# A minibinder on the helical surface of a metallo-beta-lactamase domain protein

The binder covers a helical patch on a metallo-beta-lactamase domain-containing protein from Actinomycetes, where nonpolar side chains lie among histidines and an arginine.

Target sequence: MHITHYGHACVLVDVPGATGSARVLIDPGTYSRDFEDLRDLDLVLITHAHPDHLDADRLRVLLADNPGARVVHGPGAATALAEHAGRTHLAHPGETLTLAGVEIAVTGGEHARIHPDLPGSDNNGYLLAGSLFHPGDALDPPPAPVDTLLVPAGGPWMKLGEGVDYLRSVAPRVAIPIHQAGLAPAHQRMHHHLLGSLAPAGTDVVVLEHAVPHAP

Starting binder sequence: SLLEEVERKVSKIKAEDAGRLSEYVKEVADALLRSGLPEDEAMKIADKAFLKAISEAFPDDADKRQDVFYESMVGVLAHFDEEEERRKRRLQ

Predicted complex (target, then binder):
Amino acid sequence: MHITHYGHACVLVDVPGATGSARVLIDPGTYSRDFEDLRDLDLVLITHAHPDHLDADRLRVLLADNPGARVVHGPGAATALAEHAGRTHLAHPGETLTLAGVEIAVTGGEHARIHPDLPGSDNNGYLLAGSLFHPGDALDPPPAPVDTLLVPAGGPWMKLGEGVDYLRSVAPRVAIPIHQAGLAPAHQRMHHHLLGSLAPAGTDVVVLEHAVPHAP
Amino acid sequence: SLLEEVERKVSKIKAEDAGRLSEYVKEVADALLRSGLPEDEAMKIADKAFLKAISEAFPDDADKRQDVFYESMVGVLAHFDEEEERRKRRLQ
């Protein structure tokens, strides 16, 4: 398995299978860059419809250039993805899908709350191949123990300490910080450092270099 | 060791020296840059050194320890960024 970070919550996951690797892109959003040139995508997974996870204009171009790609999403993204009908797969928390030879277990259901006076929204977490978990914008436990956790490093819906506690409770072998684009550059690096220094024993916190494939 | 050098540079942090924190941070950041270490390794050293010095300087004030620690660590990163911008300007 190789993981490539395109900024914020956008990752490409190359999942090895019996007939070769499946190429799975997650959350191509407005704070992410350099994903629009990707080709031979098998799947695009959308955790939720917020613009920082779903850039509708760049997704339209991407899907035109990746005609074999199918899109997995939750209920809250259905309207935003309606123009792609025929290529979409609606998935709910508790479901398990197998697409392009990749097992996808779906969990979560709710976006982390920013404040009780703001309306809630939905969010899907995705466990790929029983190995890598992308929580979206939530701190929900994975549906099973995981090798690799994409851990949110910041945002208006979390304190860093909640991210540390989440990382400790999951205790993956590898943790990769995501969702840092809203932090000033020094704060991004400080949050990365603190996740690493406060991580549980046996967890390696790895900050990915932009657009460079990494084998966890 | 580099850790011992950095620890010595911050050993003078005291409760009455709050106005001089930027000077200690700059000295630490300069030593770390001279070492040539990758940033992640340099930050581990800064973490250990500042945590020790700040714990000794503010033994009874947990809020102050946290504030000074965070300010110091972000200050080291800010200094790294300033030096990188200077390097880029020299290469233009």

The patch runs from Ala186 to Ser197 of the target. The binder's fourth helix lays Tyr70, Met73, Val74 and Leu77 around the target's Met190, while Met43 and Asp47 of its third helix meet the target's His193. Binder residues Glu39 and Asp81 form salt bridges with the target's Arg189.

All structures and outcomes here are computed, not measured, with each effect coming from a comparison of predicted interfaces. Every trial modifies the best design so far, called the reference. Changed residues always belong to the binder, and residues numbered 186 and above to the target.

## The periphery and the face over Arg189, Met190 and His193

The first trial changes glutamate 4 to alanine, alanine 15 to proline and aspartate 40 to glutamate. Predicted binding remains comparable. None of these positions holds a steady contact with the target before or after, and the starting design stays the reference.

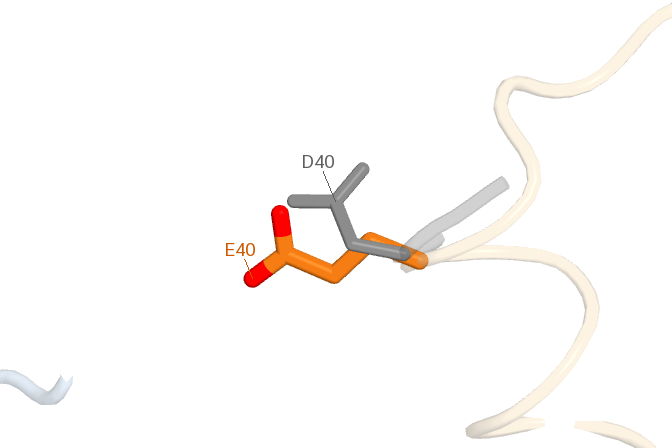
Aspartate 40 to glutamate, with no target residue near enough to draw; close-ups show old side chains in gray, new ones in orange and target residues in blue. Each close-up shows one of several predicted models, with close polar atoms joined by dashes; only those that persist from model to model count as bonds in the text.

Next come aspartate 47 to proline and leucine 77 to proline. The bottom line is poorer predicted binding, with no reliable placement of the binder. Asp47 hydrogen-bonds to His193 in the reference, and Leu77 rests against Ala186, Arg189 and Met190. Proline lacks a backbone amide hydrogen, so it probably disturbs both helices as well as removing those side chains.

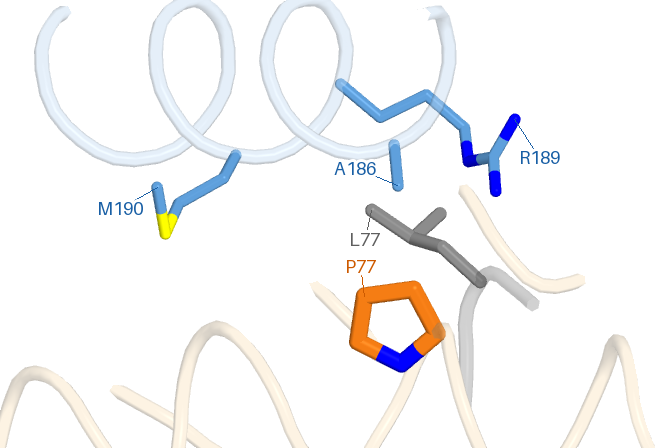
Leucine 77 to proline, beside the target's Ala186, Arg189 and Met190.

Consider glutamate 39 to arginine, leucine 77 to methionine and phenylalanine 80 to tryptophan, which together are predicted to worsen binding. The model cannot settle on a complex. Arginine puts a positive charge where Glu39 pairs with Arg189, making repulsion plausible. Still, methionine also reshapes the packing at 77, and tryptophan enlarges a residue that only grazes Arg189.

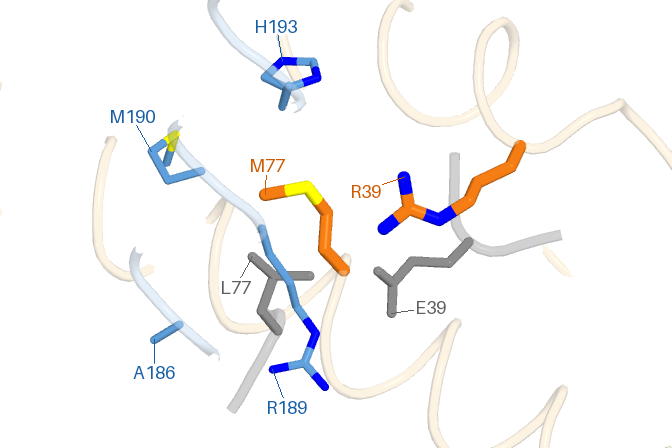
Leucine 77 to methionine and glutamate 39 to arginine, with the target's Ala186, Arg189, Met190 and His193.

The variant with aspartate 47 to tryptophan and phenylalanine 69 to tyrosine is set against the reference, and its predicted binding is inferior. Its position on the target is uncertain. A bulky indole may be a poor substitute for the small carboxylate bonded to His193, although the hydroxyl added to Phe69, which brushes Met190 and Leu194, could also contribute.

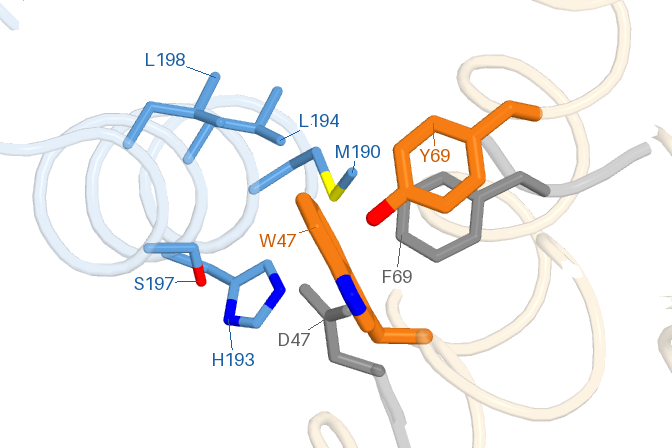
Aspartate 47 to tryptophan and phenylalanine 69 to tyrosine, near the target's Met190, His193, Leu194 and Ser197.

After glutamate 39 to serine, methionine 73 to serine and leucine 77 to arginine, modelled binding deteriorates, and no dependable arrangement emerges. Serine is likely too short to keep either the reach of Glu39 to Arg189 or the cover Met73 gives Met190 and His193. Arg77 also brings a like charge toward Arg189.

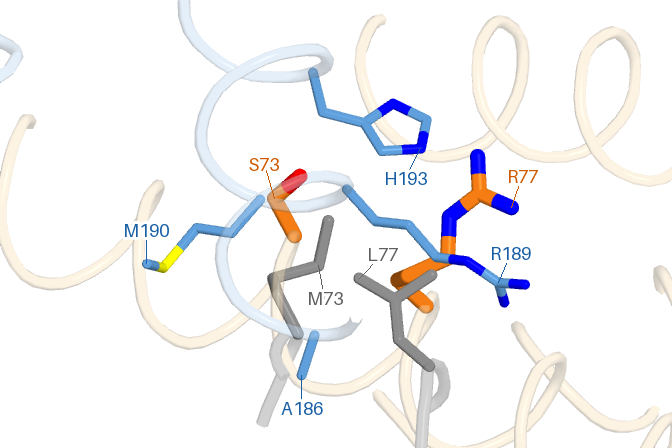
Leucine 77 to arginine and methionine 73 to serine, with the target's Ala186, Arg189, Met190 and His193.

For tyrosine 70 to methionine, valine 74 to aspartate and leucine 77 to aspartate, the bottom line is weaker predicted binding, without a trustworthy docking. Each original side chain lies against Met190, and Val74 also meets His187. Burying carboxylates there would cost them their water, which a nearby arginine may not repay.

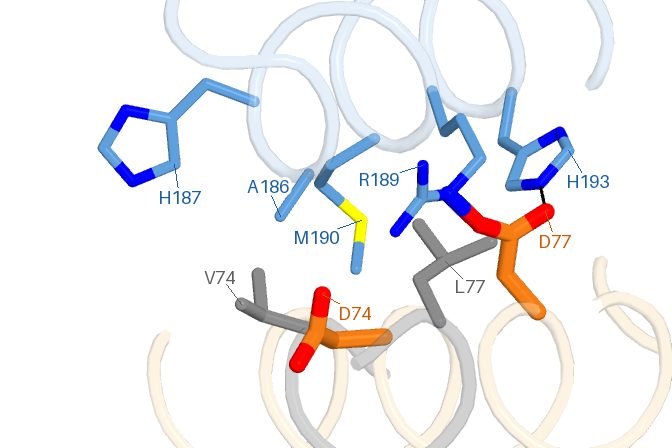
Leucine 77 to aspartate and valine 74 to aspartate, facing the target's Ala186, His187, Arg189 and Met190.

Take glutamate 39 to glutamine with phenylalanine 69 to asparagine, a pair expected to worsen binding. The binder's placement is again unresolved. Glutamine keeps the shape of Glu39 but lacks the charge for a salt bridge to Arg189, and asparagine removes a nonpolar ring near Met190. Either could be responsible.

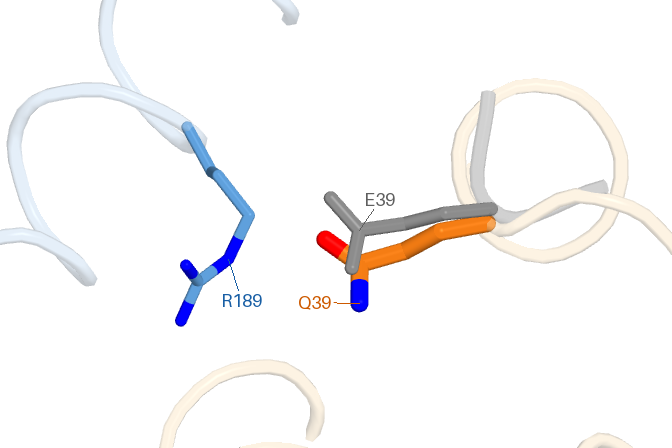
Glutamate 39 to glutamine, beside the target's Arg189.

Compared with the reference, the variant carrying phenylalanine 69 to methionine, tyrosine 70 to tryptophan and aspartate 81 to alanine is inferior in computed binding. No convincing complex forms. Alanine cannot keep the salt bridge from Asp81 to Arg189, and the other changes remodel the surface facing Met190. The starting design remains the reference.

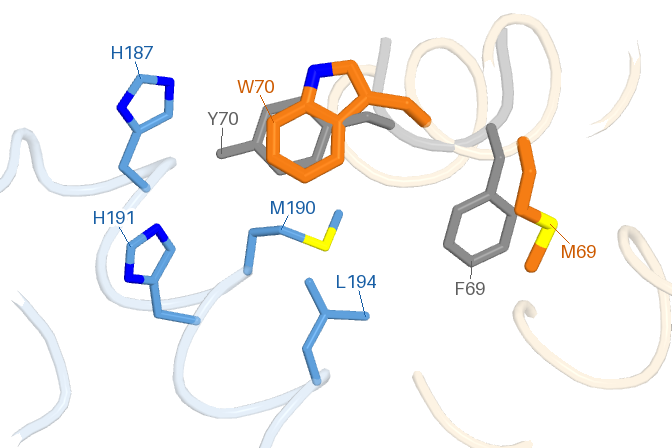
Tyrosine 70 to tryptophan and phenylalanine 69 to methionine, with the target's His187, Met190, His191 and Leu194.

## The rim at Ala186 and the fourth helix

With valine 25 to serine, lysine 64 to leucine and alanine 78 to glutamate, predicted binding improves greatly. Positions 25 and 64 have no steady target contact in either form, and Glu78 gains only a glancing one with Ala186, which hardly explains the result. All three changes carry forward. In this new reference, Tyr70 hydrogen-bonds to His187 and lies against His187, Met190, His191 and Leu194, while Leu77 has a backbone hydrogen bond with Arg189. The gain may therefore reflect better seating of the helix.

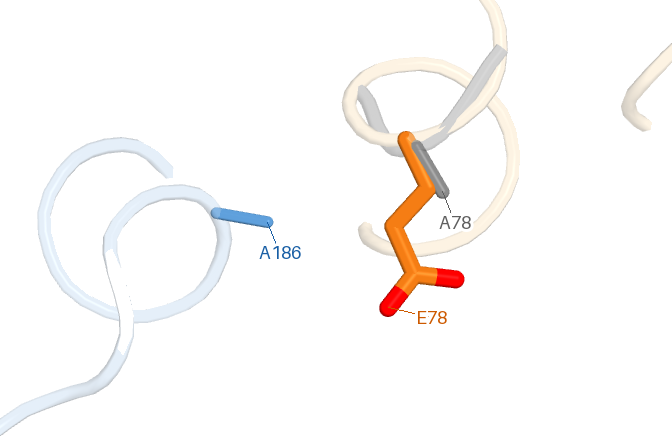
Alanine 78 to glutamate, next to the target's Ala186.

The next trial combines glutamate 56 to lysine, tyrosine 70 to proline and leucine 77 to phenylalanine. The upshot is much poorer predicted binding, with no secure placement. Glu56 has no steady target contact to lose, but proline removes the ring and hydroxyl of Tyr70 and may kink the helix. Phenylalanine could also crowd the space Leu77 fills.

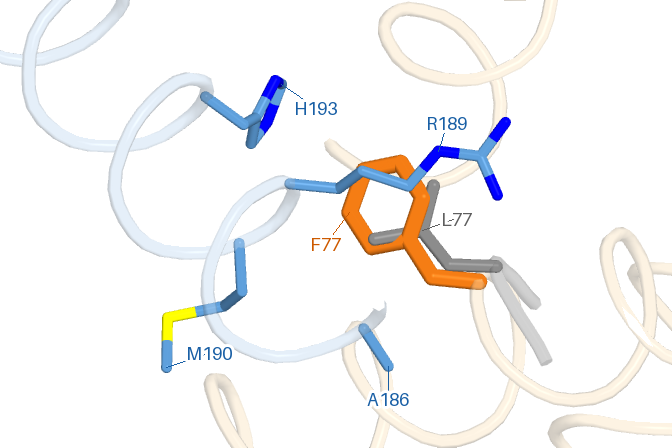
Leucine 77 to phenylalanine, with the target's Ala186, Arg189, Met190 and His193.

Consider lysine 44 to serine, valine 74 to histidine and leucine 77 to tryptophan, which are predicted to worsen binding sharply. The model finds no credible fit. Lys44 only skims His193, so the likelier trouble is putting large rings where compact Val74 and Leu77 sit against Met190. The reference is unchanged.

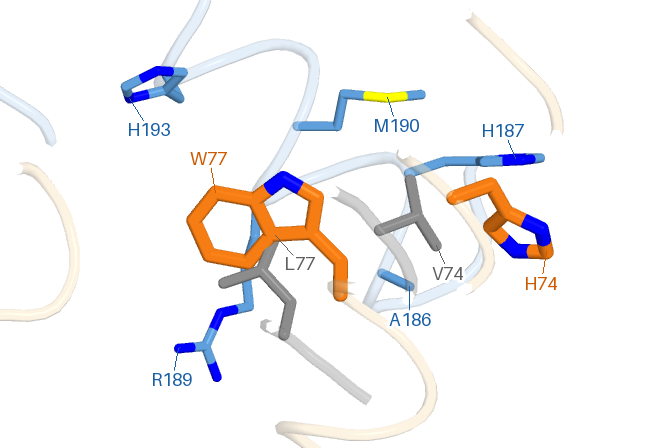
Leucine 77 to tryptophan and valine 74 to histidine, facing the target's Ala186, His187, Arg189 and Met190.

## The binder's scaffold

The variant with lysine 26 to glutamate and leucine 51 to lysine is set against the reference, and its predicted binding is superior. Neither position touches the target steadily before or after, so contacts offer no explanation. Both changes enter the reference.

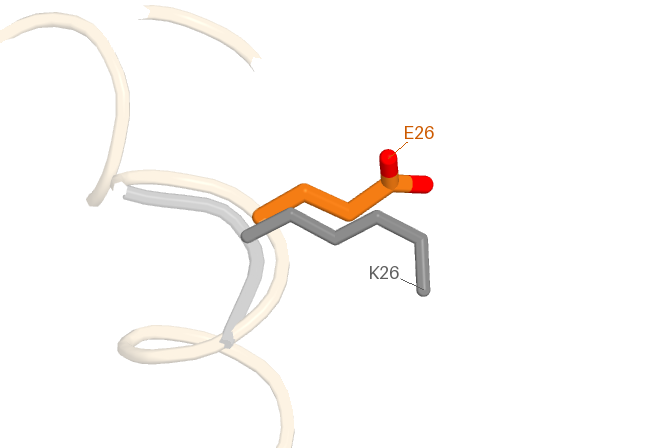
Lysine 26 to glutamate, with no target residue close enough to show.

Following alanine 15 to proline, alanine 18 to leucine and leucine 21 to methionine, modelled binding improves, and all three are kept. These loop and second-helix positions make no steady target contact in either version, so any effect is presumably through the binder's own fold. Pro15 also appears in the neutral first trial and cannot be credited on its own.

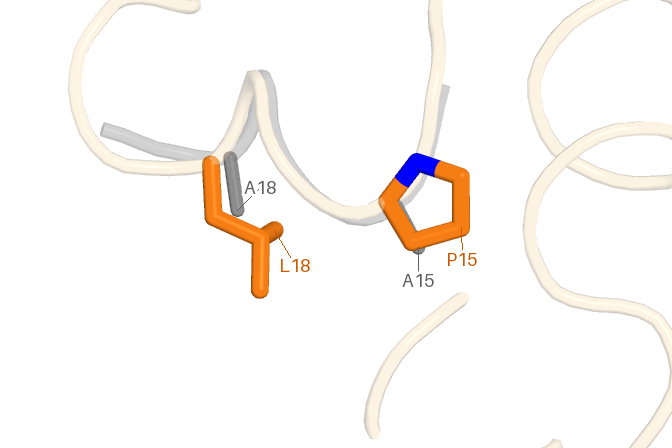
Alanine 15 to proline and alanine 18 to leucine, with no target residue in drawing range.

## The packing around His187 and Met190

For valine 74 to threonine and leucine 77 to isoleucine, the bottom line is far poorer predicted binding. Thr74, similar in size to valine but polar, loses steady contact with His187 and Met190. Ile77 still meets Ala186, Arg189 and Met190, but the backbone hydrogen bond is gone. Elsewhere, Glu39 stops packing against Arg189 and Tyr70 loses its hydrogen bond to His187, suggesting that even conservative changes here can unseat the helix.

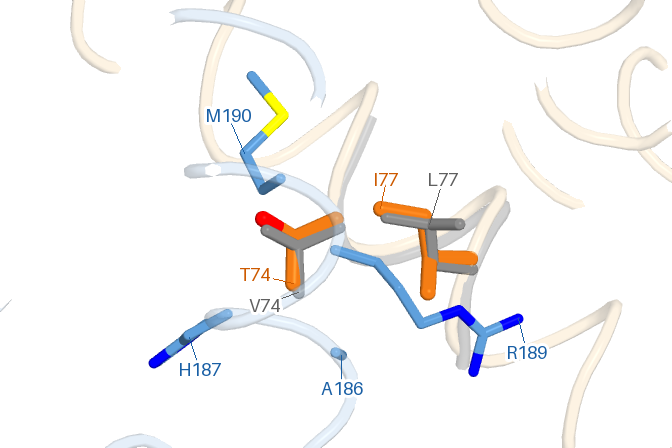
Leucine 77 to isoleucine and valine 74 to threonine, with the target's Ala186, His187, Arg189 and Met190.

Take phenylalanine 69 to tyrosine, tyrosine 70 to leucine and valine 74 to leucine, which together are predicted to worsen binding greatly. Tyr69 keeps Met190, adds Leu194 and hydrogen-bonds to His193, and Lys51 gains a hydrogen bond to Ser197. However, Leu70 merely brushes Met190 and Leu194, whereas the reference's Tyr70 packs on both and hydrogen-bonds to His187 and His191. Leu74 keeps Met190 but trades His187 for Ala186. The new contacts apparently cannot make up for those lost.

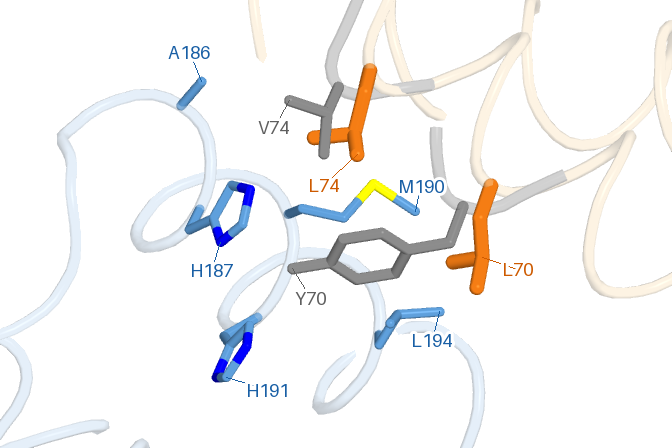
Tyrosine 70 to leucine and valine 74 to leucine, with the target's Ala186, His187, Met190, His191 and Leu194.

## What this surface asks of a binder

The best design overall adds Pro15, Leu18, Met21, Ser25, Glu26, Lys51, Leu64 and Glu78 to the starting binder. Its interface is modelled with confidence, and its predicted binding is far better.

Final binder sequence: SLLEEVERKVSKIKPEDLGRMSEYSEEVADALLRSGLPEDEAMKIADKAFKKAISEAFPDDADLRQDVFYESMVGVLEHFDEEEERRKRRLQ

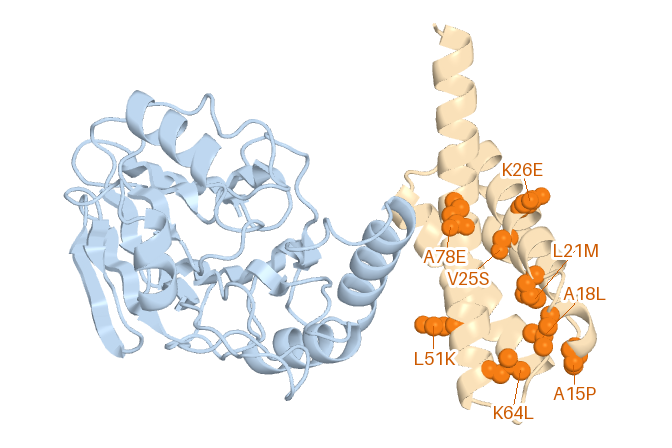
The final complex, with the target in pale blue, the binder in pale orange and side chains that differ from the start as orange spheres.

The predictions favor a closely fitted nonpolar cover for the target's Met190, made from the binder's Phe69, Tyr70, Met73, Val74 and Leu77. Position 70 appears to need both ring and hydroxyl to engage His187 and His191, position 74 a small nonpolar side chain, and position 77 the shape of leucine. Around that core, the favored design keeps acidic Glu39 and Asp81 at Arg189, with nonpolar Met43 and hydrogen-bonding Asp47 at His193.

The predictions argue against prolines in the contacting helices, charges or larger rings at 74 and 77, and loss of the acids facing Arg189. Because changes always come in groups, these preferences for individual positions remain inferences. Every predicted gain comes from changes at the rim or away from the target, with the central side chains left intact.